Scientist: How does a binder grip a surface where acidic and lysine-bearing helices flank a loop with exposed backbone? That is the problem posed by the putative Se/S carrier protein-like domain-containing protein from Clostridia. Our binder is a nanobody, numbered sequentially along its chain.

Target: MEKIQHYVLFPNHDNGMRLYNELKKLGVWAVIAPTPRSASKCCGISLMIKEEDIEAVQDCVSEHGIEILKIAAVEKDLNPHRDRYC

Starting nanobody: EVQLVESGGGLVQAGGSLRLSCAASGFTSSRQFSGWYRQAPGKQRVVVASINSDGRTYYSNSVKGRFTISRDNAKNTVYLQMNSLKPEDTAVYYCAKVEYSGDYDYYNGKRYWGQGTQVTVSS

A model of the two together, with the target as the first chain:
């Protein structure tokens, strides 16, 4: 449940914002986040989503003709809550 | 204290129907997402249907046309009408709610889960 964080990756910001807005209308949890370093050097945004909601996200993408690169499953690097400055 | 109590599960023959209820208490906001999720043996818990505060709904493709989510705001209760049940619908069904109260610019609400109700569909 908490070991894997899922990200929706996009070819551009417009598709990212389109999906975010449609998920917001449905009430599906989505958080704009920096794209994981391994996935892109120059993409602006990604959406963090819950594993339980992946099908809803995929259906939303298909229904609205939104372009995504993939839904990536990334092991959580558990450093954020500690900050590297602490 | 937030509580979610599911009811209405049971054993039913294929082709039959069941109606699940989720009674909620302890929420202080009217802006709530409500959803039904299910977990089959050995599988991940996944969304089945949801309804947003403005009435927009989502159904997974596996249940679309057979299941209907609805709510009664006066009773703070969410329902899942399940028709044309199949053995693959056998699972523990969970009610989930998100109460929106965060100022993190998106859905920084807390997700609450009920204890689940067993649905078993025999062939």
């Amino acid at each position: 449940m908490e070991k894997i964080q899922h990200y929706v990756l996009f070819p551009n910001h417009d598709n990212g914002m389109r999906l975010y807005n449609e998920l917001k209308k449905l009430g599906v949890w989505a958080v704009i986040a920096p794209t994981p370093r391994s996935a892109s050097k120059c993409c602006g945004i990604s959406l963090m989503i819950k594993e339980e909601d992946i099908e809803a996200v995929q259906d939303c993408v298909s229904e609205h003709g939104i372009e995504i690169l993939k839904i990536a499953a990334v092991e959580k690097d558990l450093n954020p809550h500690r900050d590297r400055y602490c | 204290e937030v509580q979610l109590v599911e009811s209405g599960g049971g054993l039913v023959q294929a082709g039959g129907s069941l109606r699940l209820s989720c009674a909620a208490s302890g929420f202080t906001s009217s802006r709530q997402f409500s959803g039904w999720y299910r977990q089959a043996p050995g599988k991940q818990r996944v969304v089945v249907a949801s309804i947003n505060s403005d009435g927009r709904t989502y159904y997974s493709n596996s249940v679309k046309g057979r299941f209907t989510i609805s709510r009664d705001n006066a009773k703070n209760t969410v329902y899942l009408q399940m028709n044309s049940l199949k053995p693959e619908d056998t699972a523990v069904y969970y009610c989930a709610k998100v109460e929106y109260s965060g100022d993190y610019d998106y859905y920084n609400g807390k997700r609450y889960w009920g204890q689940g109700t067993q649905v078993t569909v025999s062939s």

Colleague: Every structure and binding effect I describe is computed, and none is measured.

Scientist: In the nanobody's CDR1, F33 rests against target G27. Does F33->L gain or lose affinity?

Colleague: It is predicted to lose heavily, with no reliable placement on the target. Glycine leaves its backbone exposed, which a flat ring probably covers better than branched leucine.

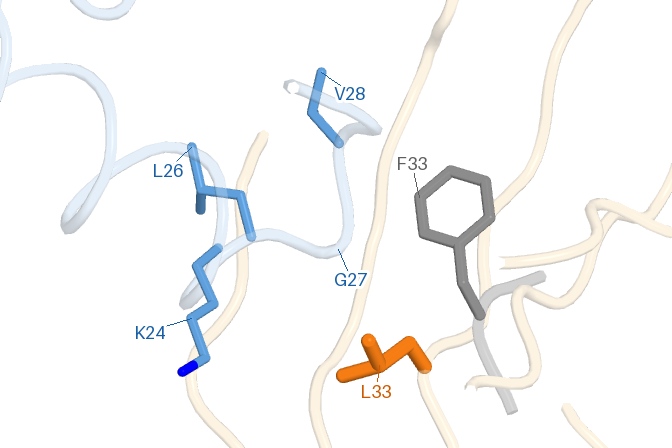
F33->L, with the old side chain gray, the new one orange, and target K24, L26, G27 and V28 blue. Throughout, dashed lines are the polar contacts of just the one model drawn; some don't hold up in repeat predictions, and the text doesn't count them.

Scientist: Neither V98 nor D103, in CDR3, touches the target steadily. Any benefit from V98->G + D103->S?

Colleague: Yes, a large predicted benefit, making this the current lead. Neither new residue holds a steady contact, but binder S60 now hydrogen-bonds to target E55, and binder W113 meets target E52. Perhaps CDR3 settles differently and lets the framework approach, though neither substitution can be credited alone.

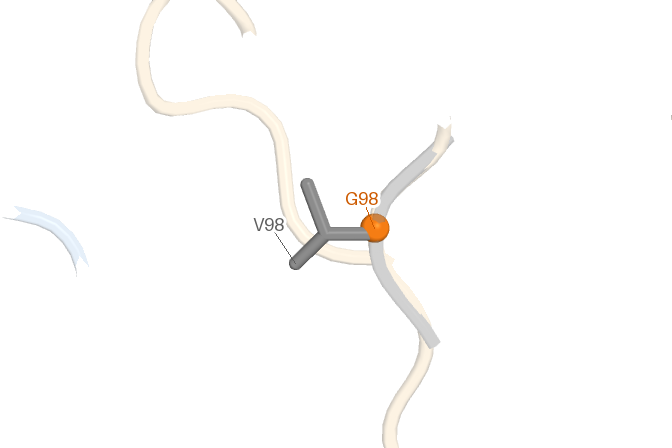
V98->G, with no target residue near enough to draw.

Scientist: R111 in CDR3 forms a salt bridge with target D53. Which way does R111->N shift affinity?

Colleague: Sharply downward in the prediction, and the binding mode becomes uncertain. Short, neutral asparagine presumably cannot replace the charge pairing.

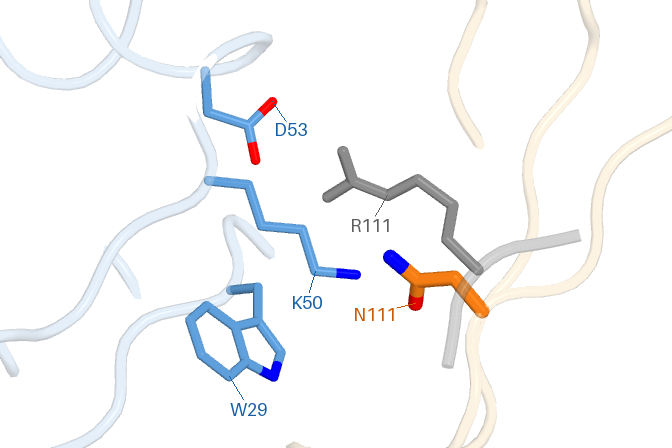
R111->N beside target W29, K50 and D53.

Scientist: N52 in CDR2 hydrogen-bonds to the backbone of target K25 and lies against L26 and G27. Should N52->L increase affinity?

Colleague: No, a large decrease is expected, with no convincing complex. Leucine is similar in size, but its side chain cannot hydrogen-bond, so it may bury polar backbone without a partner.

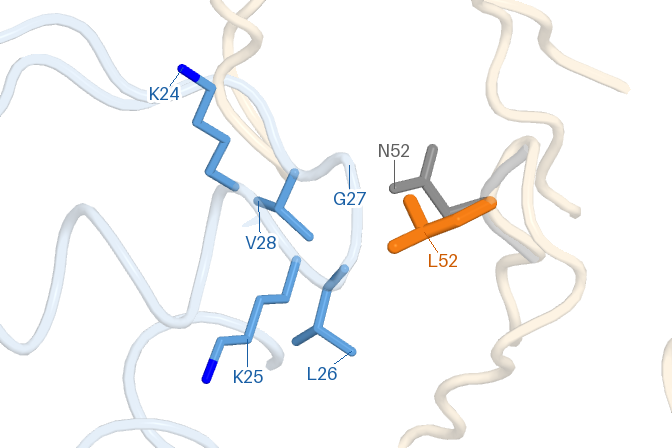
N52->L laid onto the earlier pose, near target K25, L26 and G27.

Scientist: The current lead still sets F33 against target G27. Does F33->L gain or lose in this background?

Colleague: It again loses much predicted affinity and finds no dependable position. The altered CDR3 apparently does not make the ring dispensable.

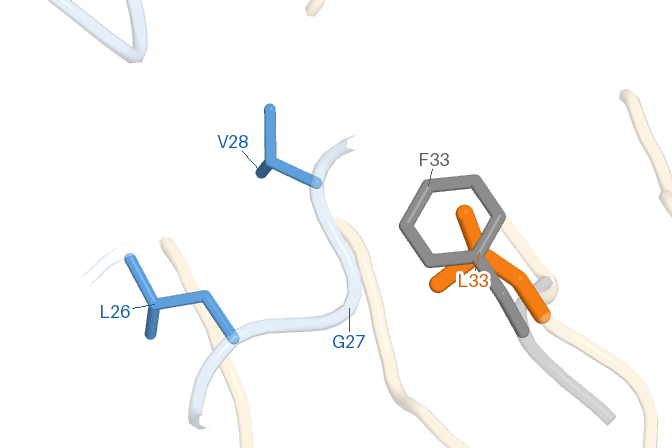
F33->L beside target L26, G27 and V28.

Scientist: Any benefit from F33->H at that same contact?

Colleague: None. It is a serious predicted liability, and docking is unresolved. Histidine is flat but smaller and more polar, which suggests that a ring alone is insufficient.

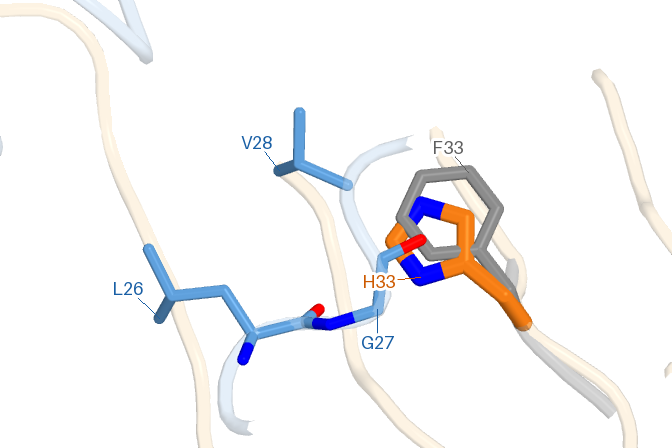
F33->H laid onto the earlier pose, near target L26, G27 and V28.

Scientist: While F33 covers target G27, R56 in CDR2 leans on target K25. Where does F33->R + R56->K take affinity?

Colleague: Likely far downward. The nanobody binds differently, with R33 against target E55 and A56 and salt-bridged to D59, and K56 paired with target E52 and D53. The acidic patch may draw these residues away from the original fit, but their effects cannot be separated. New salt bridges need not mean a better design.

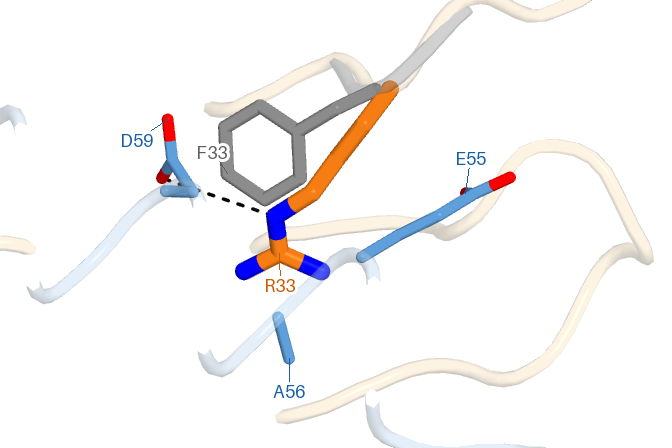
F33->R near target E55, A56 and D59, with the old binder laid onto the new pose.

Scientist: Back to binder N52 and its bond to the target's K25 backbone. Is N52->D expected to increase affinity?

Colleague: No, a steep decrease is expected, without a trustworthy arrangement. Aspartate keeps the shape but cannot donate a hydrogen bond, and its charge probably sits badly near backbone carbonyls.

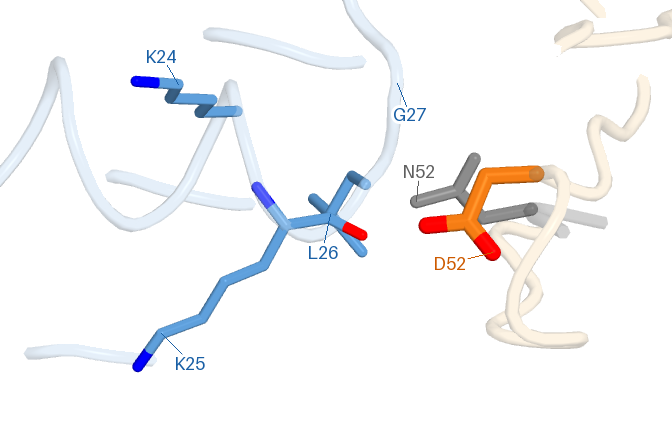
N52->D beside target K24, K25, L26 and G27.

Scientist: Y58 in CDR2 lies on target A56 and D59, hydrogen-bonding to the latter. Y106 in CDR3 covers target G27, V28 and W29, bonding to W29's backbone. Does Y58->K + Y106->G gain or lose?

Colleague: It loses greatly in predicted affinity, and no clear orientation emerges. Removing aromatic surface and hydroxyls from both helix and loop contacts is the likely cause, though this round cannot apportion the loss.

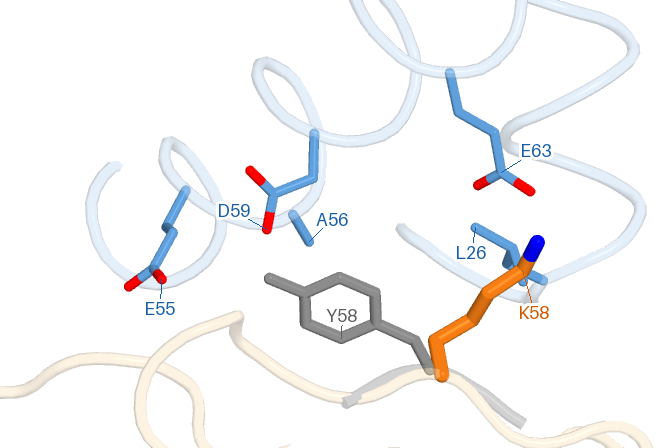
Y58->K laid onto the earlier pose, near target E55, A56 and D59.

Scientist: Any benefit from N52->R, where the binder meets target K25, L26 and G27?

Colleague: None; predicted binding is far worse and its geometry uncertain. Arginine can donate hydrogen bonds but is probably too long. Together with leucine and aspartate, it points to a need for a compact, neutral donor.

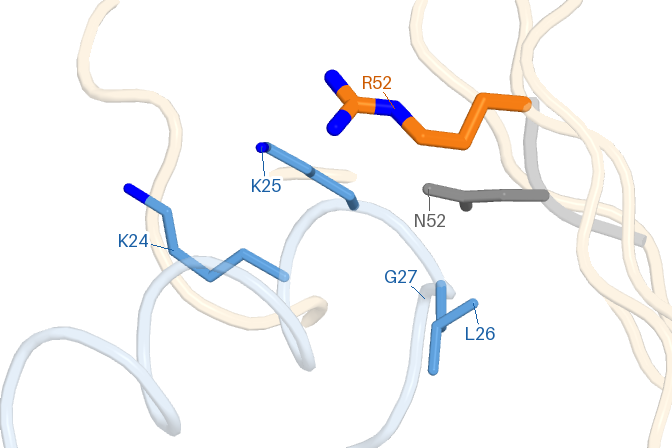
N52->R beside target K24, K25, L26 and G27.

Scientist: Predict the direction for F33->A, at the contact with target G27.

Colleague: Downward, with a large drop expected. A33 still touches G27, and binder S50 gains a hydrogen bond to the target's L26 backbone, but binder S60 loses its bond to target E55. A methyl group seems a poor replacement for phenylalanine's broad face.

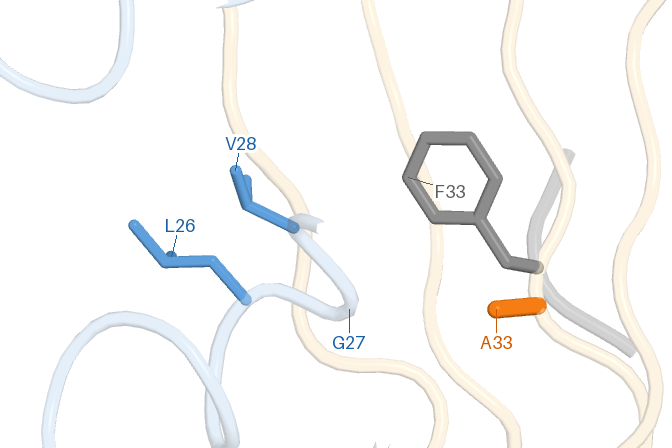
F33->A beside target L26, G27 and V28.

Scientist: Binder Y58 contacts target A56 and D59. Should Y58->T on its own increase affinity?

Colleague: No, a large decrease is expected, and the complex is poorly defined. Threonine keeps a hydroxyl but probably cannot reach D59 or cover the helix as tyrosine does.

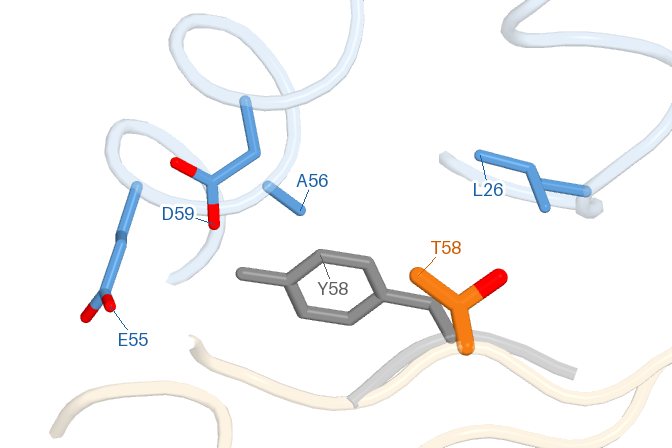
Y58->T laid onto the earlier pose, near target L26, E55, A56 and D59.

Scientist: G109 in CDR3 only grazes target W29 and K50. Does G109->N gain or lose?

Colleague: It is predicted to lose a great deal. N109 just brushes W29, and binder N61 even gains a hydrogen bond to target D59, so the contacts do not explain this. The loop may need glycine's backbone freedom.

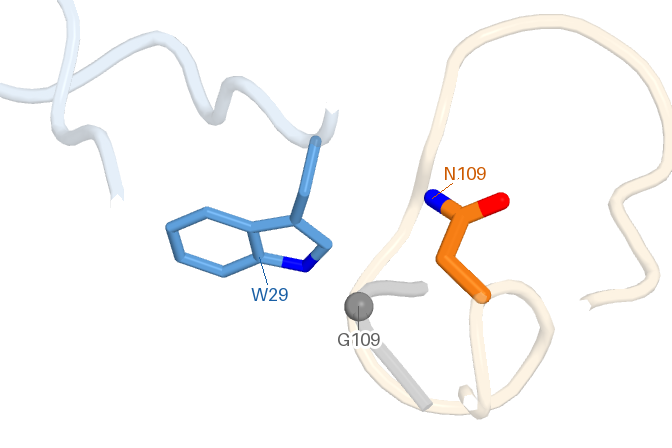
G109->N near target W29, with the old binder laid onto the new pose.

Scientist: Any benefit from R111->W, at the salt bridge with target D53?

Colleague: None. It is a major predicted liability, leaving no credible docking. Since bulky tryptophan and small asparagine both fare badly, the positive charge is probably what matters.

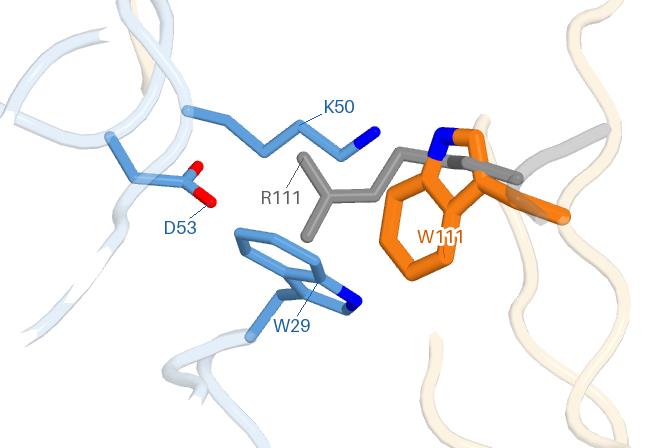
R111->W laid onto the earlier pose, near target W29, K50 and D53.

Scientist: In the current lead, Y100 of CDR3 makes only glancing contact with target G27. Which way does Y100->L shift affinity?

Colleague: Upward; affinity likely rises, and this becomes the current lead. L100 has no lasting target contact, but binder D105 gains a salt bridge with target K24. The benefit looks indirect, perhaps because removing the ring lets CDR3 rearrange.

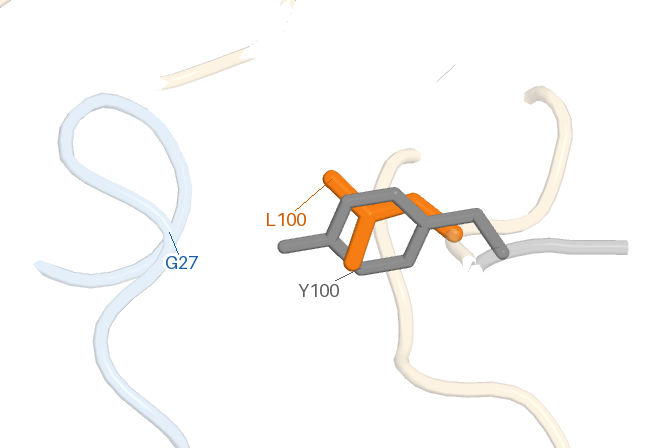
Y100->L beside target G27.

Scientist: Binder R56 rests on target K25, and the backbone of binder S103 now hydrogen-bonds to target K24. Is R56->G + S103->G expected to increase affinity?

Colleague: No, a large decrease is expected. G56 merely skims target K25 and L26, and G103 has no steady contact. The nanobody shifts, bringing its F33, Y37 and R45 against target W29, D53 and E52, respectively. Meanwhile its N52 leaves target L26, its D105 loses the salt bridge, and its Y106 loses a bond to the target's G27 backbone. Either glycine, or both, may loosen the loops.

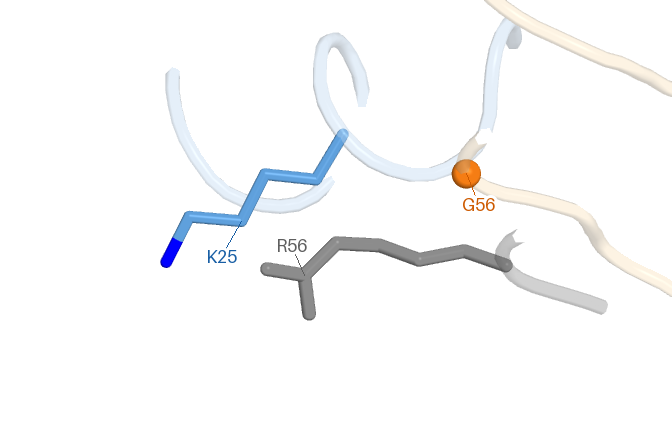
R56->G beside target K25.

Scientist: D54 in CDR2 scarcely reaches target K25. Does D54->Y gain or lose?

Colleague: It loses heavily in the prediction, with no settled binding mode. So faint a contact explains little, though aspartate may support the CDR2 turn or complement the target's lysines.

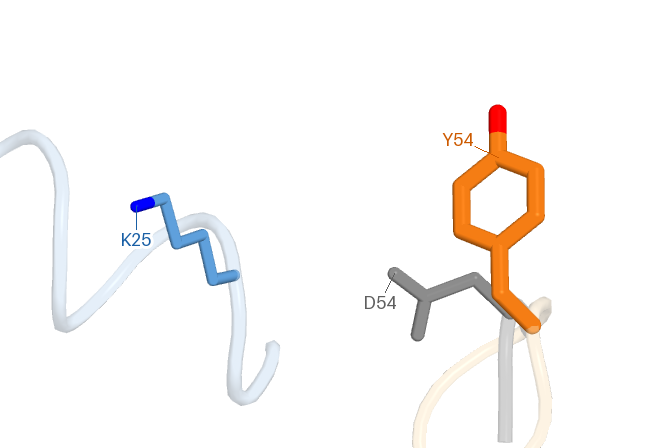
D54->Y laid onto the earlier pose, near target K25.

Scientist: Which design is best overall?

Colleague: The one carrying V98->G + Y100->L + D103->S. It is predicted to bind far better than the start, with moderate confidence in its interface.

Its sequence: EVQLVESGGGLVQAGGSLRLSCAASGFTSSRQFSGWYRQAPGKQRVVVASINSDGRTYYSNSVKGRFTISRDNAKNTVYLQMNSLKPEDTAVYYCAKGELSGSYDYYNGKRYWGQGTQVTVSS

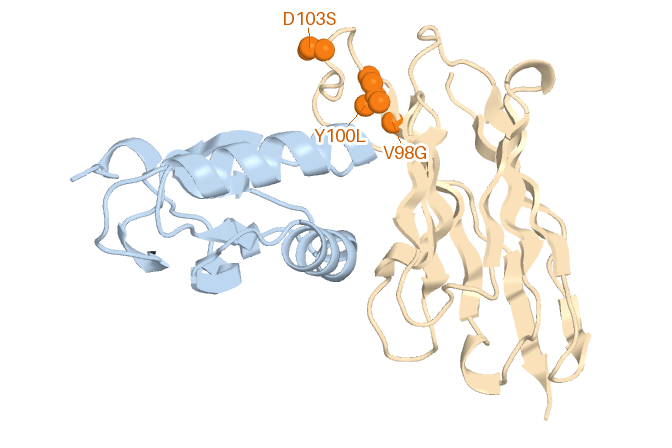
The final complex, with the target pale blue, the binder pale orange, and side chains that differ from the start as orange spheres.

Scientist: So what does this target want from a binder?

Colleague: Around the target's K24 to W29 stretch, the predictions favor a flat hydrophobic ring at binder position 33 and a small neutral amide at 52 that bonds to backbone. Binder Y106 covers target W29, while binder D105 and the S103 backbone engage target K24.

On the acidic side, they favor a long positive side chain at 111 for target D53 and tyrosine at 58 for target A56 and D59. The framework contributes too, with Y37, Q44, V47, S60, N61 and W113 meeting the target between E51 and E55.

The predictions disfavor replacing F33, N52, Y58 or R111, even with residues that share some of their chemistry, and they warn against treating D54 or G109 as free because they touch so little. The changes they favor are smaller side chains at CDR3 positions 98, 100 and 103, which seem to help other residues reach the target.